Q: The target is the Rho-binding antiterminator from Pseudoalteromonas: MISCQQYDYIELACLKRLVVTIEMKGGEVVRGSCKNTTIVDAQECLVLEQESQPVTMVLTEIASISADTDNPYFTTLRF

The starting antibody Fv, numbered sequentially along each chain, is: VH: QVQLVQSGAEVKKPGASVKVSCKAFGYTFQNHAMHWVRQAPGQGLEWVGWISAMSGRTNYAQKFQGRVTMTRDTSISTAYMELSRLRSDDTAVYYCARLPWRINPEDIWGQGTMVTVSS VL: DIQMTQSPSSVSASVGDRVTIACRASESISDLLNWYQQRPGKAPQLLIYAASNLQSGVPSRFSGSGSGTDFTLTINSLQPEDFATYYCQQDDDYPLTFGGGTKLEIK

The two are predicted to dock like this:
Amino acid sequence: MISCQQYDYIELACLKRLVVTIEMKGGEVVRGSCKNTTIVDAQECLVLEQESQPVTMVLTEIASISADTDNPYFTTLRF
Amino acid sequence: QVQLVQSGAEVKKPGASVKVSCKAFGYTFQNHAMHWVRQAPGQGLEWVGWISAMSGRTNYAQKFQGRVTMTRDTSISTAYMELSRLRSDDTAVYYCARLPWRINPEDIWGQGTMVTVSS
Amino acid sequence: DIQMTQSPSSVSASVGDRVTIACRASESISDLLNWYQQRPGKAPQLLIYAASNLQSGVPSRFSGSGSGTDFTLTINSLQPEDFATYYCQQDDDYPLTFGGGTKLEIK
């Protein structure tokens, strides 16, 4: 479950285009710049930009988001 | 070239422990989960669990919970699986593998490590 | 746990034949199903991911179909190198589970 405050931080990361490292609940890792949130198949998603193409991840499948970019909002969000 | 290289075959007595290693080459080890899958002689494939190379978080199949410990050493790109309180039905080839998922659909398998448990 | 049932457990066929292998999940797994080939003495290799997507480097005579609970792997124009055991595997929920395998023997 994503808290309202966690979701606000995710939207802030998108607004500031933070570079993040995301660990999925399945143990795989995705890295990129936060672009926006969106809804795909009735699920809240985070879109990351990567060098080749954007990657879309379902928020409920994320284990943690760590900011690679120094910022005043968060270092790591755990879900 | 991308590959996974496992430690050599082991022969153990019931009640002992075994620790199998799996060294990764040619990819960023920390970015992937390492899965362990075993196969008893003449039998099918059985998932043991995975470890996140980045965080060390693990997920074990329930039948191995309490007997399996997965670890990794990111400085040498190596994953380990330790299975304790061995019994004869643990005799199997143990594979480490990077399994496909939506964003990275490629698989990589180690060559397998035969673990034989006999009295 | 999601049980994966493969059929047949073995099949004997000739070079050039069309072979179909079935896999049934005990509950819906959407399209989250992989197919692997395992040659004797070797590690498994991915053939098909997400039910129908052919892995890079896999010959086009292999194809997969299905969604939900019922899936098939089809080999068109069987070749001698296709002698192997085939496994389905669901990727929907933990523990990850494999079908019991289908051993393909060349007549």

A: Every structure and binding outcome here comes from computational prediction rather than measurement.

Q: Is the heavy S55N candidate predicted to be a stronger binder than the start, or a weaker one?

A: A much weaker one. Heavy S55, in CDR-H2, hydrogen-bonds to target E23, and with asparagine no reliable binding pose emerges. The longer amide may be unable to meet the carboxylate where the short hydroxyl does.

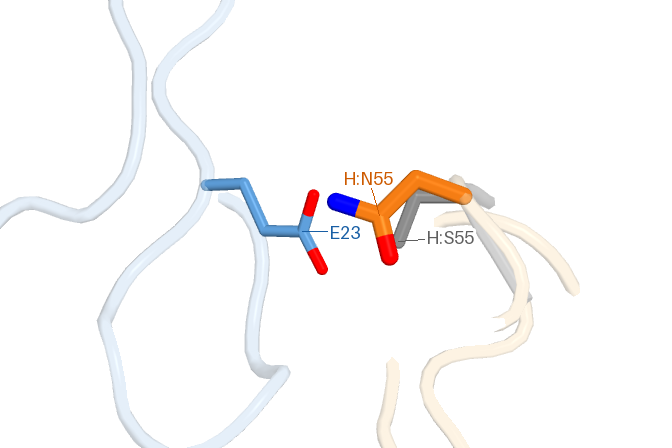
Heavy S55N is overlaid on the earlier pose, with the old side chain gray, the new one orange and target E23 blue. The close-ups each come from a single predicted structure, whose polar contacts are dashed; the discussion ignores those that don't recur across predictions.

Q: What does heavy S52W do to target engagement?

A: It is predicted to weaken it greatly. Heavy S52, also in CDR-H2, gives target E23 another hydrogen bond. The tryptophan candidate cannot be placed with confidence, plausibly because it removes that hydroxyl and crowds the site.

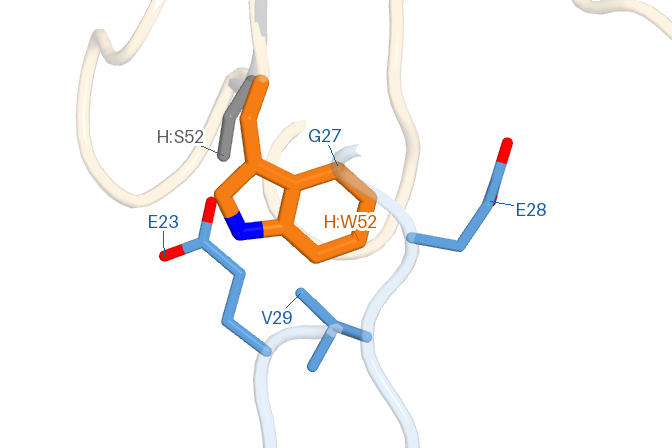
Heavy S52W is overlaid on the earlier pose beside target E23, G27, E28 and V29.

Q: Is heavy A33N expected to enhance affinity or reduce it?

A: It is expected to reduce it sharply. Heavy A33, in CDR-H1, rests against target G27 and has a backbone hydrogen bond with target E28. The new contacts are uncertain, but such a close approach to glycine probably leaves little room for asparagine.

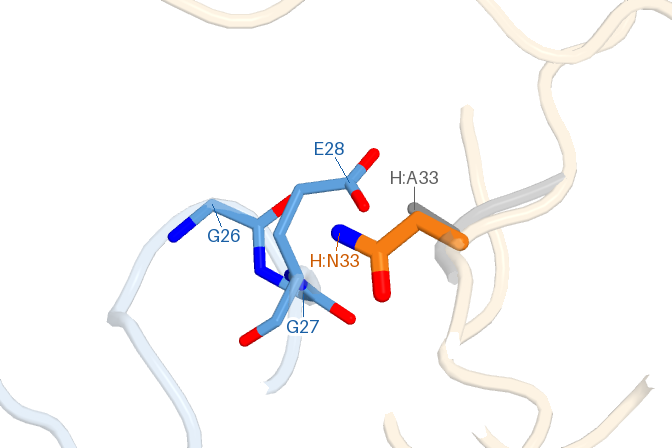
Heavy A33N is overlaid on the earlier pose near target G26, G27 and E28.

Q: If we make heavy W101Y, do we lose affinity?

A: Yes, predicted affinity falls steeply. Heavy W101, in CDR-H3, lies against target M24, E28 and V30. Tyrosine is also aromatic, yet gives no dependable pose, and the contacts do not explain why.

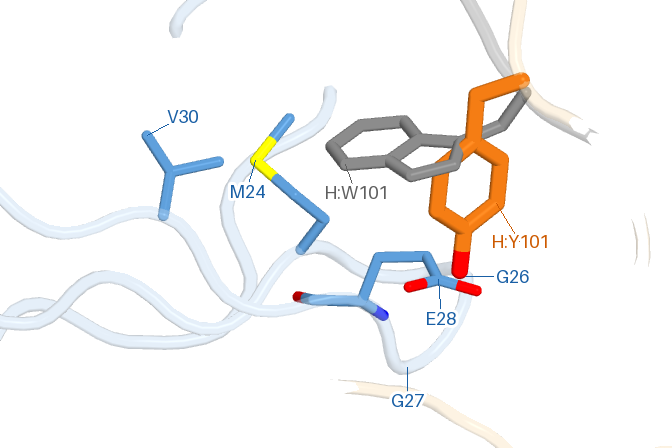
Heavy W101Y is overlaid on the earlier pose near target M24, E28 and V30.

Q: Will heavy R57G let the binder engage more strongly?

A: No, far less strongly in the model. Heavy R57, in CDR-H2, forms a salt bridge with target E23 and a hydrogen bond to the backbone of target M24. Glycine has no side chain for either, which may be why its pose is unresolved.

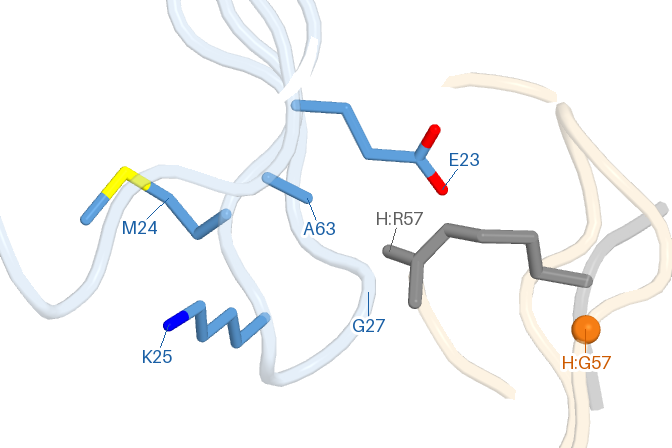
Heavy R57G is shown with target E23, M24 and K25.

Q: Would swapping the incumbent for heavy H32Y improve our hit?

A: No, it is a large predicted setback, so the start remains the incumbent. Heavy H32, in CDR-H1, hydrogen-bonds to target E28. Tyrosine yields no trustworthy complex, perhaps because its larger ring fits poorly here.

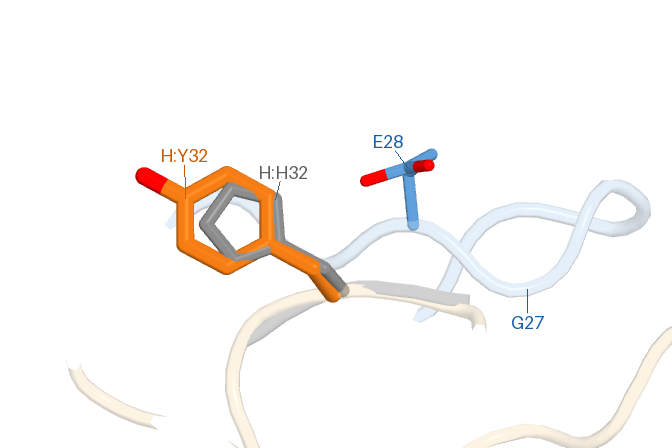
Heavy H32Y is overlaid on the earlier pose beside target G27 and E28.

Q: Which better describes heavy M54T, a stronger binder or a weaker one?

A: A far weaker one, by prediction. Heavy M54, in CDR-H2, nestles against target T21 and V29. The candidate's placement is uncertain, but short, branched threonine probably lacks methionine's flexible, nonpolar reach.

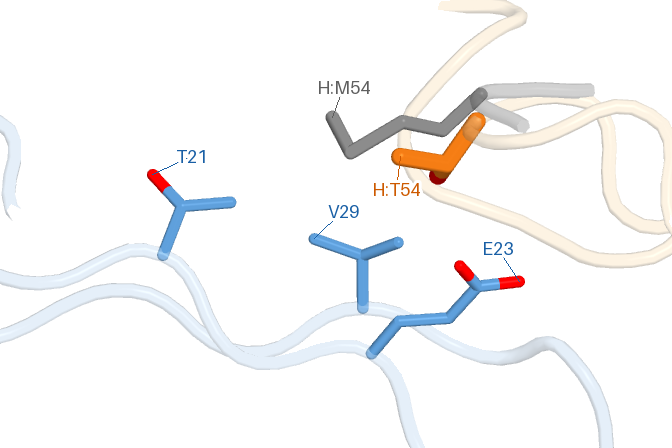
Heavy M54T is overlaid on the earlier pose near target T21, E23 and V29.

Q: What consequence is predicted for heavy H32F?

A: Much weaker computed engagement, without a reliable pose. Phenylalanine cannot make histidine's hydrogen bond to target E28. Since tyrosine fares badly too despite its hydroxyl, ring size or shape may be the shared difficulty.

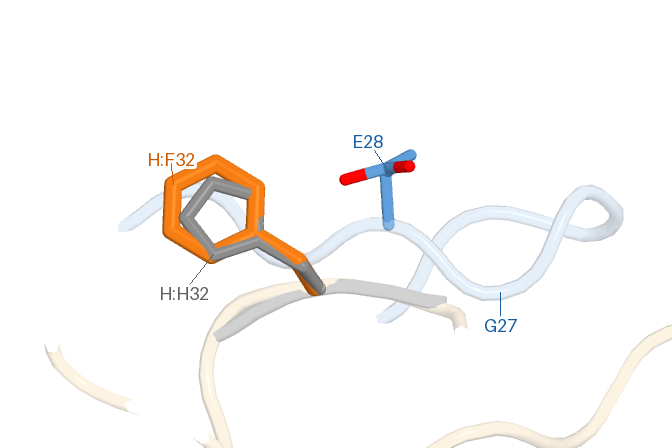
Heavy H32F is overlaid on the earlier pose beside target G27 and E28.

Q: Should we expect heavy A33Y to enhance affinity or reduce it?

A: Expect a large reduction. Alanine's close fit against target G27 gives way to an unresolved interface. Together with asparagine, this suggests that space at heavy position 33 is tight.

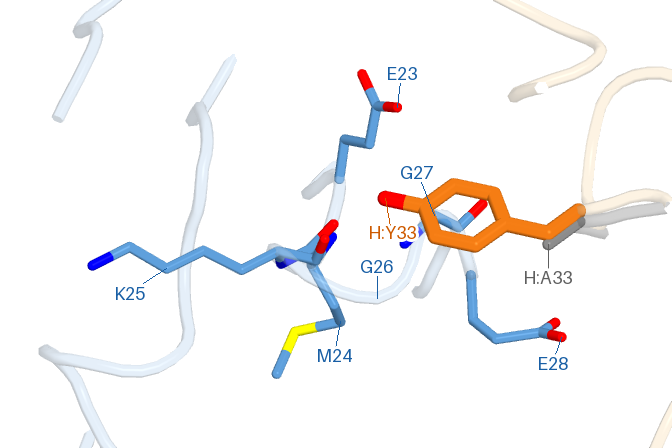
Heavy A33Y is overlaid on the earlier pose alongside target E23 through E28.

Q: Does heavy R57L cost us affinity?

A: Yes, computed affinity drops a long way, and the start is still the incumbent. Leucine cannot reproduce arginine's bonds to target E23 and M24, and no clear pose emerges. As it fails like glycine, charge and polar reach seem to matter more than bulk alone.

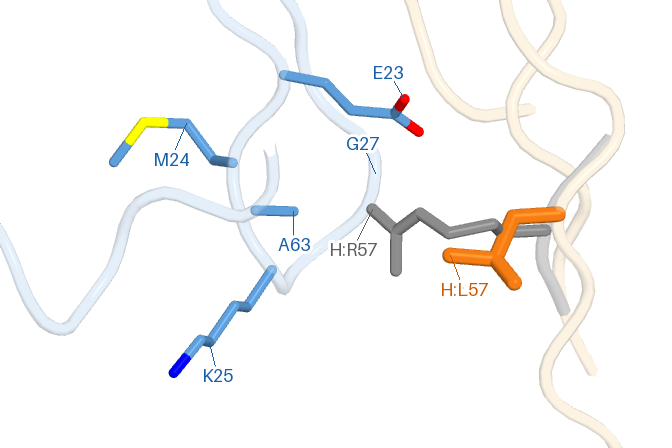
Heavy R57L is shown with target E23, M24 and K25.

Q: Will heavy W101G make the binder engage more strongly?

A: Yes, more strongly in the prediction, and it becomes the incumbent. Tryptophan's packing against target M24, E28 and V30 shrinks to a glancing contact with E28, but other residues step in. Heavy R102 gains a backbone hydrogen bond with target E28, heavy I103 meets target M24, and heavy N31 settles against target V29.

Meanwhile, heavy H32 and A33 lose their hydrogen bonds with target E28, and heavy M54 leaves target T21. A reasonable inference is that glycine's small size or backbone freedom lets the rest of CDR-H3 sit better, outweighing those losses.

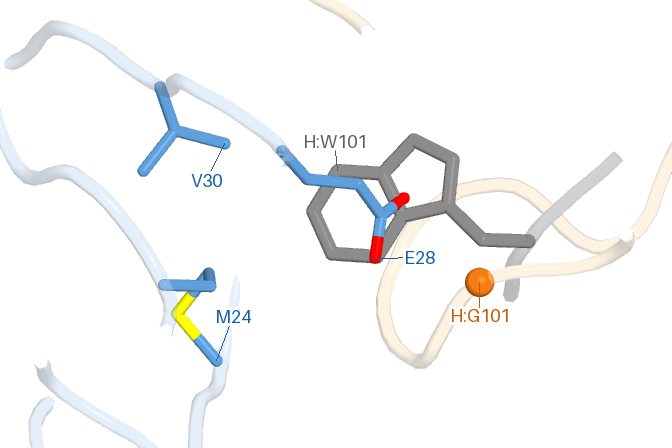
Heavy W101G is shown with target M24, E28 and V30.

Q: Would adding light L32Y to this incumbent improve our hit?

A: No, it is a predicted setback. Light L32, in CDR-L1, has no consistent target contact, whereas tyrosine leans on target K25. The pose shifts, and heavy T28 picks up hydrogen bonds and packing with target E51. However, heavy N31 loses its backbone pairing and packing with target V29, and heavy A33 comes off target G27. The new contacts apparently do not repay the old ones, so leucine stays.

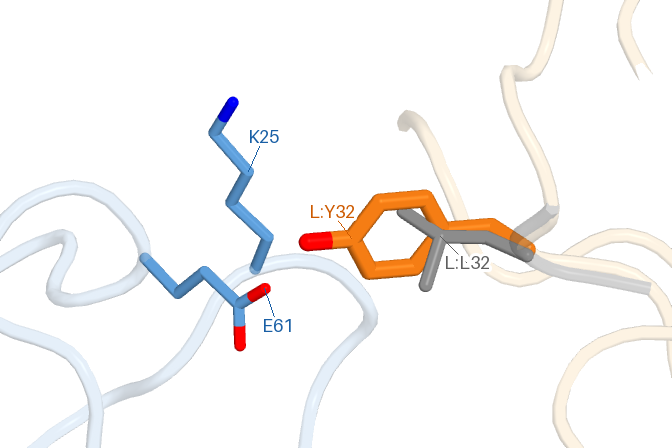
Light L32Y is shown with target K25 and E61, the old binder laid onto the new pose.

Q: Is heavy S52E a stronger binder than the incumbent, or a weaker one?

A: It is modelled as much weaker, with no convincing pose. Serine's hydrogen bond to target E23 is exchanged for a longer, negatively charged side chain that likely repels it. Both replacements here point to a need for a small hydrogen-bond donor.

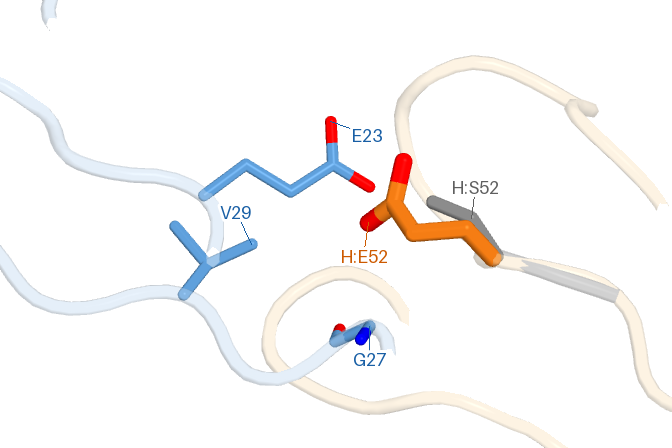
Heavy S52E is overlaid on the earlier pose near target E23, G27 and V29.

Q: How is heavy R102K predicted to affect engagement?

A: It is expected to weaken it greatly. In the incumbent, heavy R102 in CDR-H3 has a backbone hydrogen bond with target E28 and a salt bridge with target E61. Lysine keeps the backbone bond but loses the bridge. Positive charge alone seems insufficient, and arginine's longer reach and broad guanidinium group may be what this carboxylate needs.

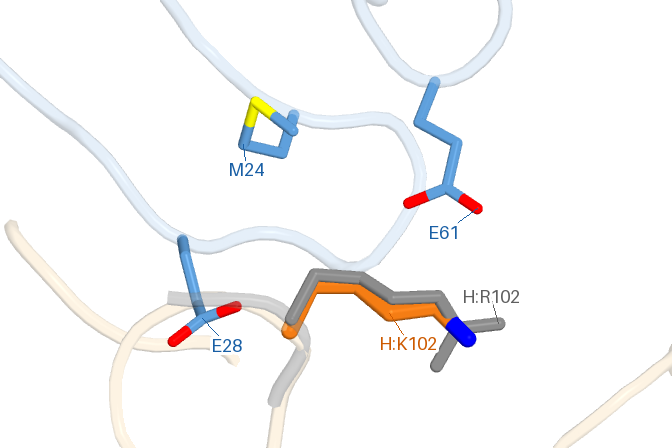
Heavy R102K is shown with target M24, E28 and E61.

Q: Is heavy G101S expected to be affinity-enhancing or affinity-reducing?

A: Expected to be strongly reducing. Glycine only brushes target E28, yet serine leaves the complex poorly defined. Even a small side chain may disturb a loop shape that glycine permits. Size alone cannot explain this position, since tryptophan supports a pose, perhaps through its own packing, while tyrosine does not.

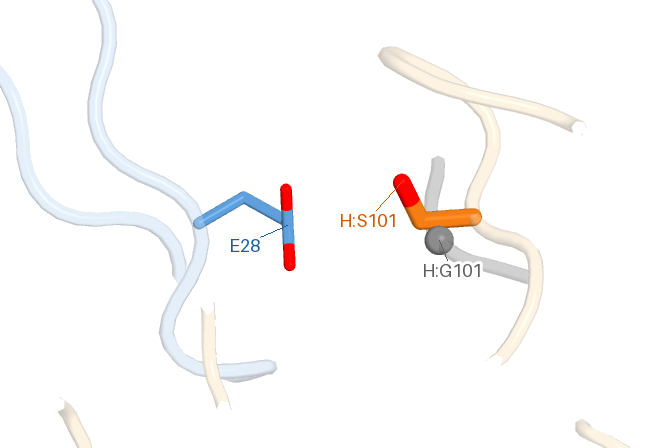
Heavy G101S is shown with target E28.

Q: If we make heavy I103G, does affinity fall?

A: Yes, predicted affinity falls heavily. Heavy I103, in CDR-H3, sits against target M24, E28, V30 and V55, with a backbone hydrogen bond to E28. The glycine candidate has no dependable pose, presumably because it leaves this largely hydrophobic patch uncovered and loosens the loop.

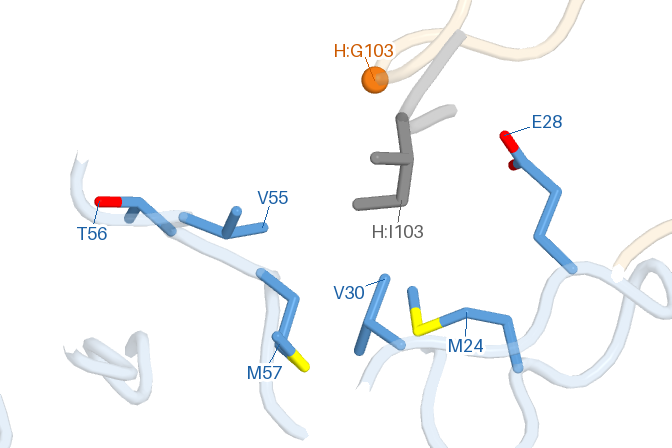
Heavy I103G is overlaid on the earlier pose near target M24, E28, V30 and V55.

Q: Will heavy R102H give stronger engagement?

A: No, far weaker in the model. Arginine's links to target E28 and E61 give way to an uncertain placement. Histidine is shorter and mostly neutral, so it probably cannot maintain the salt bridge that lysine also loses.

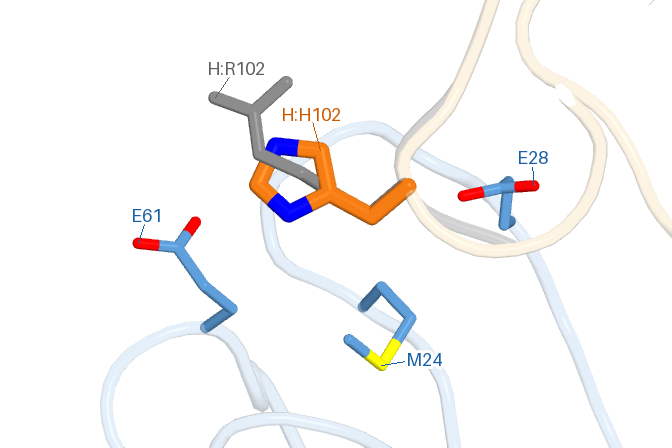
Heavy R102H is shown with target M24, E28 and E61.

Q: Would swapping the incumbent for the heavy N104Y candidate improve our hit?

A: Yes, it is a large predicted improvement, and the mutation is kept. Heavy N104, in CDR-H3, offers only a backbone hydrogen bond with target E28. Tyrosine retains it, lies against target E28 and V29, and adds a hydrogen bond to the backbone of V29, although heavy I103 loses contact with target V30. The ring probably suits this strand because it covers surface while carrying a hydroxyl out to the backbone.

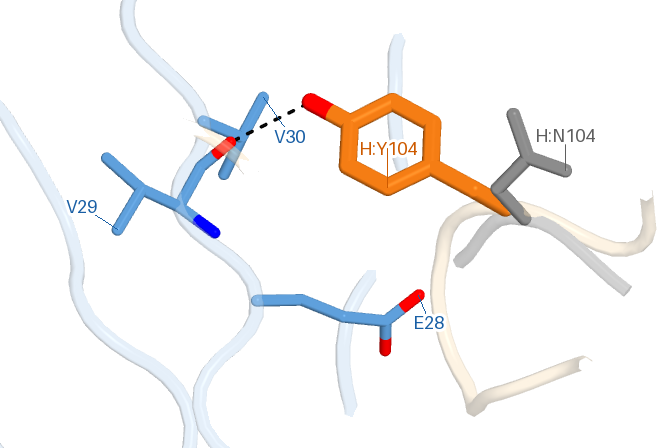
Heavy N104Y is shown with target E28, V29 and V30.

Q: Which design ranks best overall?

A: The one carrying heavy W101G and N104Y, which has a confidently modelled interface and is predicted to bind far better than the start: VH: QVQLVQSGAEVKKPGASVKVSCKAFGYTFQNHAMHWVRQAPGQGLEWVGWISAMSGRTNYAQKFQGRVTMTRDTSISTAYMELSRLRSDDTAVYYCARLPGRIYPEDIWGQGTMVTVSS VL: DIQMTQSPSSVSASVGDRVTIACRASESISDLLNWYQQRPGKAPQLLIYAASNLQSGVPSRFSGSGSGTDFTLTINSLQPEDFATYYCQQDDDYPLTFGGGTKLEIK

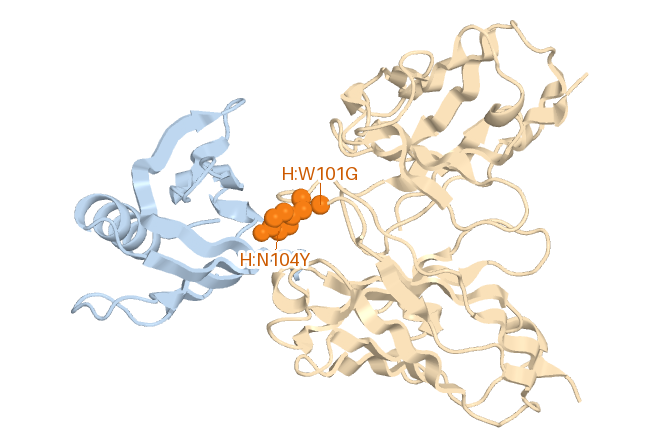
The whole final complex is shown with the target pale blue, the binder pale orange and the side chains that differ from the start as orange spheres.

Q: What does this target want from a binder?

A: The predictions favor heavy-chain loops gathered around target E23 through V29. Target E23 takes short hydroxyls from heavy S52 and S55 and a salt bridge from heavy R57, while target E61 prefers arginine at heavy position 102. Heavy I103 supplies a hydrophobic side chain for target M24 and V55, heavy M54 reaches target V29, and heavy W50 covers target G26 and G27.

Backbone bonding runs through the site too. Heavy N31 pairs with target V29, a small heavy A33 with target G27, and heavy R102, I103 and Y104 all bond with target E28. Among the residues tried, that loop does best with glycine at heavy 101 and tyrosine at heavy 104.

The predictions argue against enlarging heavy H32, A33, S52 or S55, shortening heavy M54 or I103, replacing either interface arginine, or putting an acid beside target E23. They also disfavor gaining a peripheral contact, as light L32Y does, at the expense of the central backbone pairing.